# Design review: an antibody Fv against the glucosidase 2 subunit beta MRH domain

The target is the MRH domain of human glucosidase 2 subunit beta.

Target sequence: SQCYELTTNEYVYRLCPFKLVSQKPKLGGSPTSLGTWGSWIGPDHDKFSAMKYEQGTGCWQGPNRSTTVRLLCGKETMVTSTTEPSRCEYLMELMTPAACPE

Starting heavy chain (HC) and light chain (LC), each numbered sequentially: VH: QVQLQQSGPRLVRPSQTLSLTCAISGDSISSTSASWSWIRQSPSRGLEWLGRTYYRSSFRNDYAVSVKSRITVNPDTSRNQFTLQLNSVTPEDTALYYCARLDIGRPGDPNVKVYWGQGTLVTVSS VL: QSALTQPASVSGSPGQSITISCTGTSSDIGRFDQPSWYQQHPDKAPKVLLYEVNIRPSGVSSRFSGSKSGNTASLTISGLQAEDQADYHCSSKTTNNTYVFGGGTKLTVL

Predicted structure:
Amino acid sequence: SQCYELTTNEYVYRLCPFKLVSQKPKLGGSPTSLGTWGSWIGPDHDKFSAMKYEQGTGCWQGPNRSTTVRLLCGKETMVTSTTEPSRCEYLMELMTPAACPE
Amino acid sequence: QVQLQQSGPRLVRPSQTLSLTCAISGDSISSTSASWSWIRQSPSRGLEWLGRTYYRSSFRNDYAVSVKSRITVNPDTSRNQFTLQLNSVTPEDTALYYCARLDIGRPGDPNVKVYWGQGTLVTVSS
Amino acid sequence: QSALTQPASVSGSPGQSITISCTGTSSDIGRFDQPSWYQQHPDKAPKVLLYEVNIRPSGVSSRFSGSKSGNTASLTISGLQAEDQADYHCSSKTTNNTYVFGGGTKLTVL
């Protein structure tokens, strides 16, 4: 279905829900997989609050890239941030009305 | 500055266990930016990657197929070191053994570094 | 023998370009963009020259470049200098998150 992008200084990050997370250099080049759809990993009482994407392109001497996508209540669907808390492990925030109560 | 100091015996008898220690200063064994490896070098086999440990919420280990049945790499956070244990050695395990810290590479970071221990020449002989 | 095949030796004259090949399989070089190259002078530990096919760490001369085609990775050294005389080792990721090295190539600068 629809994909969502966030442009930063160096990369365009792209989330295609239930398919793929990727990054592409802003100045051109081939995209790199940050993981393919894995599973929901939210806590027991809110399981659908986070998505896990796994088995992305491997880092040199490190793990395959993976991304956790946290879903936050918002008026529209958009990727609002992407960070790399540990090398090759990404954290992305997706605002969406689907994450709102009721 | 990261330094790796190796210790362990230089002569091991066949069928015994080879144990080497790599003590780390200037970084933590629990760094999520690094992978900690054992690599050996011999005239007949060249460089051989043996195994590694690295930390993501817990330590993860990977071992070369050729030694997987005999090798253990043990991280030790309290002493900030990691060890190589290679069981049931034969003369073919005679080699110069290195421990190494390899940066985990990522896109847009050209500052990957590799640090090596001083090397330990281990002879396996009767 | 070695999991990756390199020529045992290569030679060149100062100023020339030379290329060292490293051939693996569809399970290593052919599958992953993880080839790396190390330079090793006598009695010293290896030094990383390139990683992820063609990325040079800071401090490595632009005379060193890398490429990959199919199951073969290549290291090219342009503007050959006497100091380049050394052993060169390729390495690659394999399945199961393990790594292998080639047998090494001795470069002689004439």

All structures and binding outcomes here are computer predictions rather than measurements.

## Step 1: HC Val114→Phe

HC Val114, in CDR-H3, rests against target Trp60. Phenylalanine is predicted to make the binder looser than the starting design, which remains the current lead. The new ring finds no stable contact with the target, suggesting that it is too large for valine's place beside Trp60.

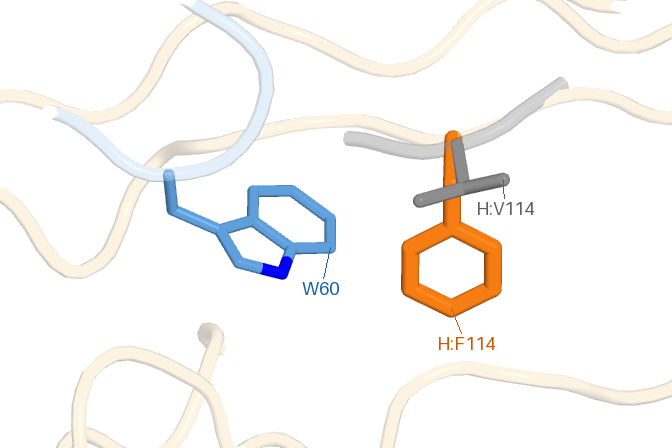
HC Val114→Phe beside target Trp60, with the old side chain gray, the new one orange and the target blue. These views use one predicted model apiece and draw its polar contacts as dashes; only those that persist from model to model count as bonds in the text.

## Step 2: HC Tyr54→Leu

HC Tyr54, in CDR-H2, lies against target Pro63. The leucine variant is expected to bind on par with the current lead, and is not kept. Leucine touches target Gly62 instead, apparently trading one modest contact for another.

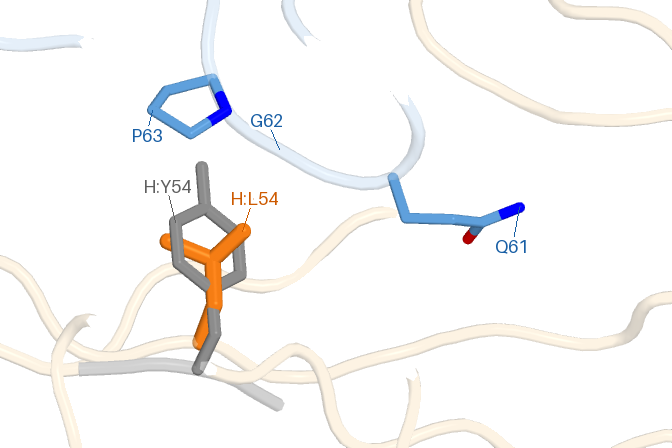
HC Tyr54→Leu with target Gln61, Gly62 and Pro63.

## Step 3: HC Ser37→Asn + HC Arg106→His + HC Pro107→Tyr

HC Ser37, in CDR-H1, has no lasting target contact. In CDR-H3, Arg106 lies against target Arg87 despite their like charges, and Pro107 touches target Tyr11. The prediction is a worse binder, so the current lead stays.

HC His106 and Tyr107 both hydrogen-bond to target Glu84, while HC Asn37 grazes target Gln61, whose backbone loses its bond to HC Arg52. That disturbance may outweigh the new bonds, but no single mutation can be blamed.

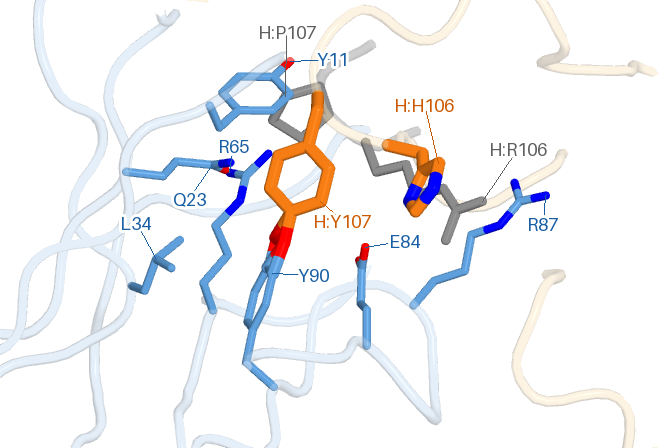
HC Arg106→His + HC Pro107→Tyr near target Tyr11, Glu84, Arg87 and Tyr90.

## Step 4: HC Pro107→Tyr

HC Pro107 touches only Tyr11 on the target. Tyrosine on its own is predicted to make the binder tighter, and this design becomes the current lead. The ring spans target Tyr11, Gln23, Pro25 and Thr32, probably burying surface that proline cannot reach. The loss in step 3 therefore seems to involve one or both of the accompanying mutations.

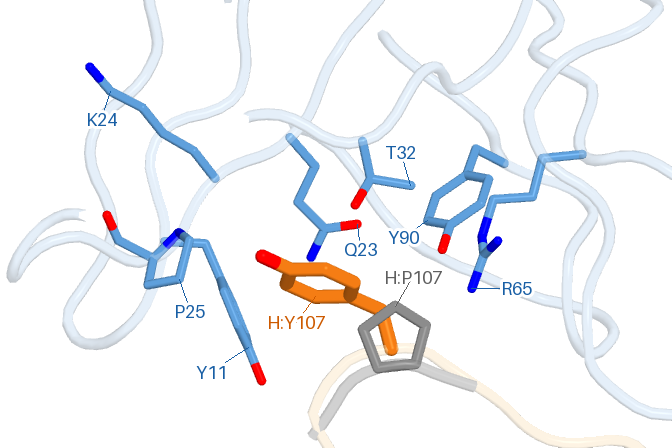
HC Pro107→Tyr among target Tyr11, Gln23, Pro25 and Thr32.

## Step 5: HC Arg56→Lys

HC Arg56, in CDR-H2, forms a salt bridge with target Glu89, touches Ser86 and hydrogen-bonds to the Arg87 backbone. The lysine variant shows weaker predicted binding than the current lead, and is set aside. Lysine keeps the backbone bond and adds a bond to Ser86, but loses the salt bridge, a plausible cost in this background.

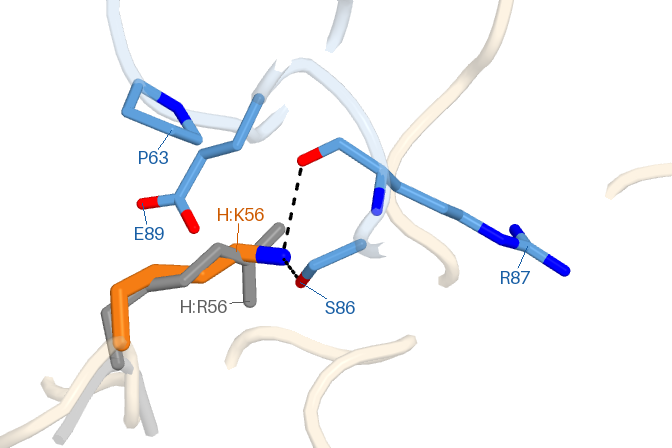
HC Arg56→Lys with target Pro63, Ser86, Arg87 and Glu89.

## Step 6: HC Tyr107→Asn

HC Tyr107 covers target Tyr11, Gln23, Pro25 and Thr32. Asparagine is predicted to give a worse binder, so tyrosine stays. The small amide hydrogen-bonds to target Gln23 and Arg65, which apparently does not repay the lost packing.

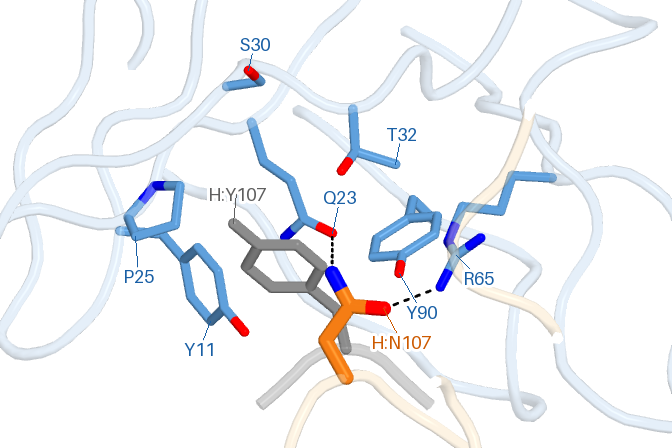
HC Tyr107→Asn near target Tyr11, Gln23 and Arg65.

## Step 7: HC Leu102→Tyr + HC Tyr107→Pro + LC Gln34→Ser

HC Leu102, in CDR-H3, contacts target Trp60 and Gln61, and HC Tyr107 covers the target's Tyr11 patch. LC Gln34, in CDR-L1, touches Trp60 and bonds to the target Gly58 backbone. Together the mutations are expected to loosen binding, and the current lead is unchanged.

HC Tyr102 keeps leucine's partners, but HC Pro107 meets only target Arg65, and LC Ser34 scarcely reaches Trp60. Given step 4, the return to proline probably contributes to the loss.

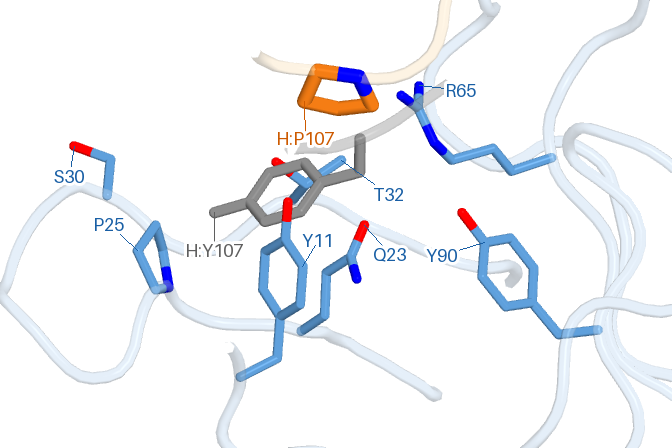
HC Tyr107→Pro near target Tyr11, Gln23, Thr32 and Arg65.

## Step 8: HC Gly105→Pro

HC Gly105, in CDR-H3, shares a backbone-to-backbone hydrogen bond with target Trp60. The proline variant is predicted to show stronger binding, and becomes the current lead. Proline gives up that bond and lays its ring against Trp60, while the HC Tyr107 backbone gains a bond to target Tyr11. Added packing and a stiffer loop may both help.

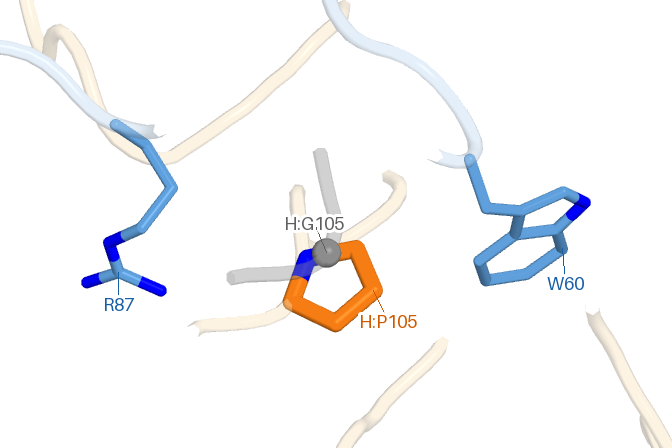
HC Gly105→Pro with target Trp60 and Arg87.

## Step 9: LC Tyr99→Asn

LC Tyr99, in CDR-L3, presses against target Gln61 and bonds to its backbone. With asparagine, a worse binder is expected, and the mutation is dropped. Asn99 still hydrogen-bonds to Gln61, but the packing and backbone bond are gone, suggesting that tyrosine's reach matters.

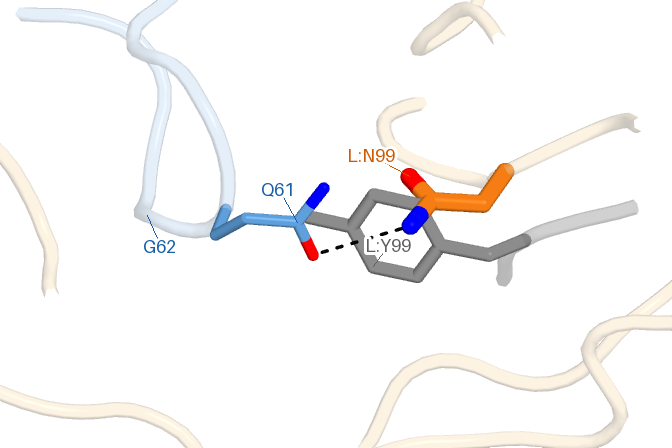
LC Tyr99→Asn beside target Gln61 and Gly62.

## Step 10: HC Ser35→Ala + HC Tyr54→Leu + LC Gln34→Glu

HC Ser35, in CDR-H1, grazes target Gln61, and HC Tyr54 touches target Pro63. LC Gln34 now only skims target Gly58, Cys59 and Trp60. The combination is predicted to make the binder neither tighter nor looser, and is not carried forward.

LC Glu34 bonds to the Cys59 backbone, while HC Ala35 and Leu54 hardly meet Gln61. Either these positions tolerate modest changes or the effects cancel.

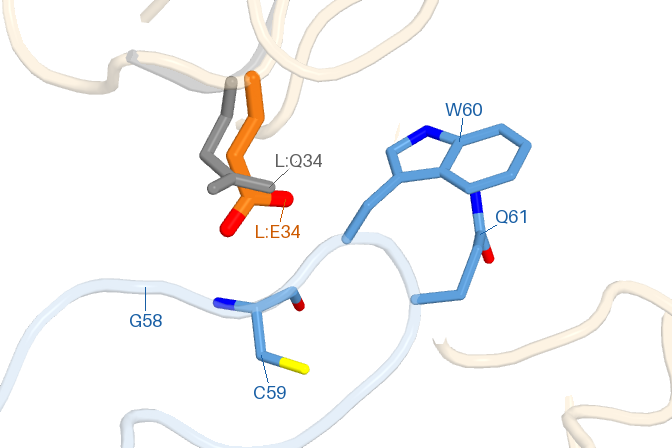
LC Gln34→Glu with target Gly58, Cys59, Trp60 and Gln61.

## Step 11: HC Tyr107→Gln

HC Tyr107 still covers its patch, with hydrogen bonds to target Tyr11 and the Ser30 backbone. The glutamine variant is expected to show weaker binding than the current lead, which stands. Glutamine touches target Tyr11 and Gln23 and bonds to Arg65, but leaves Pro25 and Thr32. As in step 6, a polar amide seems a poor substitute for a broad nonpolar surface.

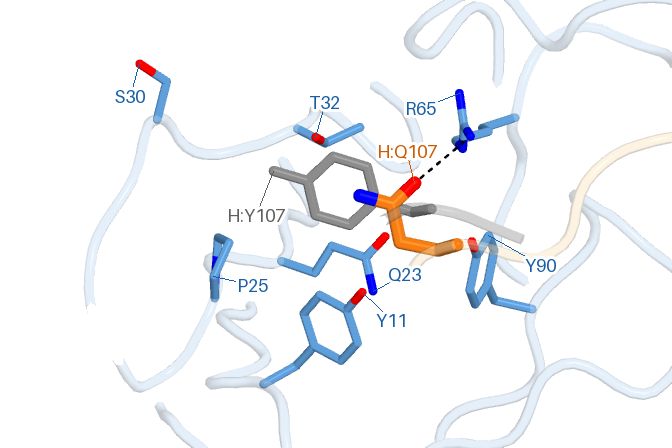
HC Tyr107→Gln near target Tyr11, Gln23, Pro25, Thr32 and Arg65.

## Step 12: HC Arg56→Lys + HC Leu102→Tyr + HC Tyr107→Ile

HC Arg56 pairs with target Glu89, HC Leu102 contacts target Trp60 and Gln61, and HC Tyr107 occupies the Tyr11 patch. The prediction is a better binder, and all three mutations enter the current lead.

HC Ile107 fits against target Tyr11, Gln23, Thr32 and Arg65, consistent with a preference for hydrophobic bulk. HC Tyr102 keeps leucine's partners, and HC Lys56 again trades the salt bridge for a bond to target Ser86. Lysine alone is unfavorable in step 5, so its companions may compensate, or the HC Pro105 background may alter its effect. The gain cannot be assigned to one mutation.

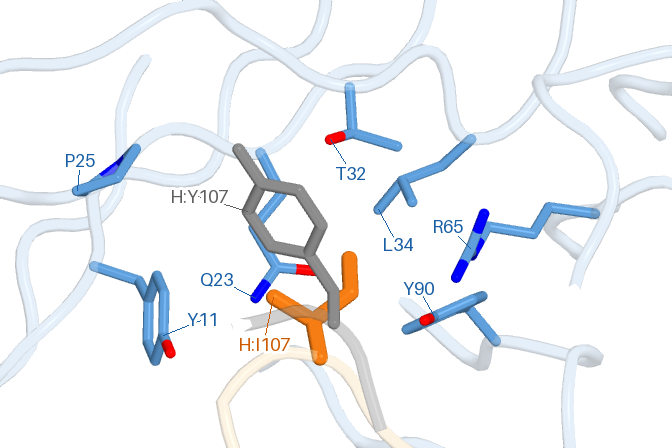
HC Tyr107→Ile among target Tyr11, Gln23, Thr32 and Arg65.

## Step 13: HC Thr32→Gln + HC Ser35→Glu + HC Ser37→Tyr

In CDR-H1, HC Thr32 brushes target Ser86 and Arg87, HC Ser35 bonds to the target Gln61 backbone, and HC Ser37 grazes Gln61. These mutations are predicted to make the binder far looser than the current lead, and are discarded. The complex cannot be modelled reliably, so contacts offer no explanation. Crowding around Gln61 by larger side chains is one possibility.

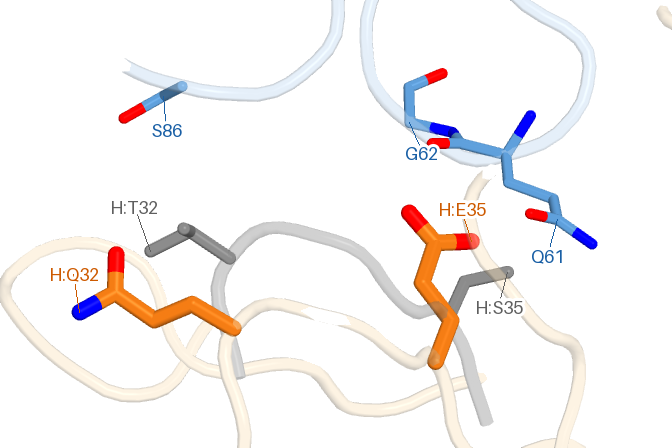
HC Thr32→Gln + HC Ser35→Glu with target Gln61, Gly62 and Ser86.

## Step 14: LC Ser36→Ile + LC Tyr51→Met + LC Glu52→Tyr

LC Ser36 in CDR-L1, Tyr51 in the framework and Glu52 in CDR-L2 all flank target Trp60, and Glu52 also bonds to its backbone. The variant shows far weaker predicted binding, leaving the current lead in place. Its position on the target is too uncertain to assign contacts, but reshaping so much of the pocket may exclude Trp60.

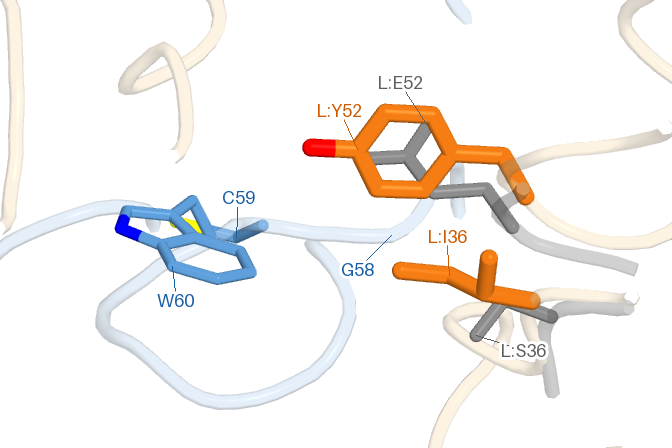
LC Ser36→Ile + LC Glu52→Tyr near target Gly58, Cys59 and Trp60, with the old binder overlaid on the new pose.

## Step 15: HC Ser33→Gln

HC Ser33, in CDR-H1, sits against target Arg87. No change in binding is predicted with glutamine, so serine stays. Gln33 hydrogen-bonds to Arg87, while HC Arg106 moves its salt bridge from target Glu84 to Glu10. The exchanges appear to balance.

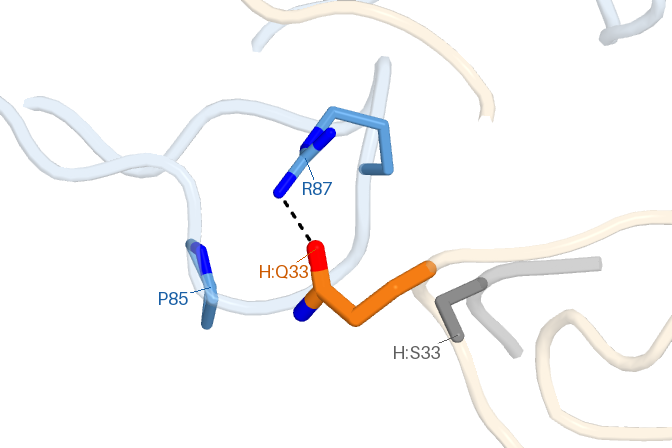
HC Ser33→Gln beside target Pro85 and Arg87.

## The resulting design

The overall best is the design from step 12, which differs from the start by HC Arg56→Lys + HC Leu102→Tyr + HC Gly105→Pro + HC Pro107→Ile. Its interface is modelled with confidence, and its predicted binding is far better than that of the starting design.

Final sequence: VH: QVQLQQSGPRLVRPSQTLSLTCAISGDSISSTSASWSWIRQSPSRGLEWLGRTYYKSSFRNDYAVSVKSRITVNPDTSRNQFTLQLNSVTPEDTALYYCARYDIPRIGDPNVKVYWGQGTLVTVSS VL: QSALTQPASVSGSPGQSITISCTGTSSDIGRFDQPSWYQQHPDKAPKVLLYEVNIRPSGVSSRFSGSKSGNTASLTISGLQAEDQADYHCSSKTTNNTYVFGGGTKLTVL

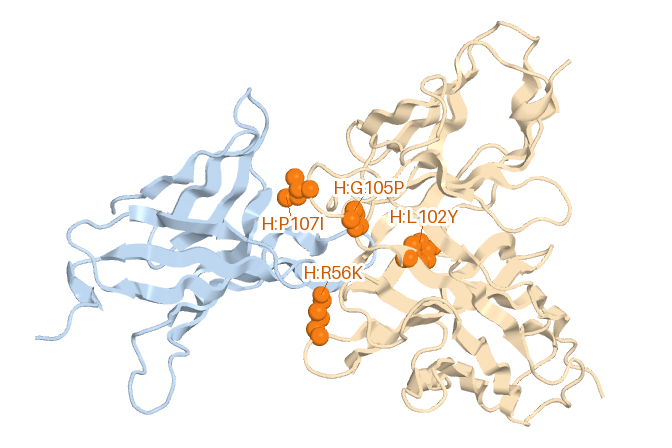
The whole final complex, with the target pale blue, the binder pale orange and the side chains that differ from the start as orange spheres.

## What this target wants from a binder

The predictions favor a snug, largely nonpolar pocket around target Trp60, formed by HC Tyr102, Pro105, Val112 and Val114 with LC Ser36, Tyr51 and Glu52. Single mutations support proline over glycine at HC 105 and valine over phenylalanine at HC 114. Next door, target Gln61 favors the long aromatic LC Tyr99 and takes backbone hydrogen bonds from HC Ser35 and Arg52.

On the target's Tyr11 patch, the predictions favor hydrophobic bulk at HC 107, either tyrosine or isoleucine, though isoleucine is tested only in combination. The target's Arg87 loop is held by HC Ile104 and a basic residue at HC 56, where arginine wins the direct comparison although the best design carries lysine. HC 33 and HC 54 look more forgiving.

The predictions argue against amides at HC 107 or asparagine at LC 99, where new hydrogen bonds do not appear to replace lost packing. The largest predicted losses come from enlarging HC 32, 35 and 37 together and from rebuilding the LC wall of the Trp60 pocket all at once.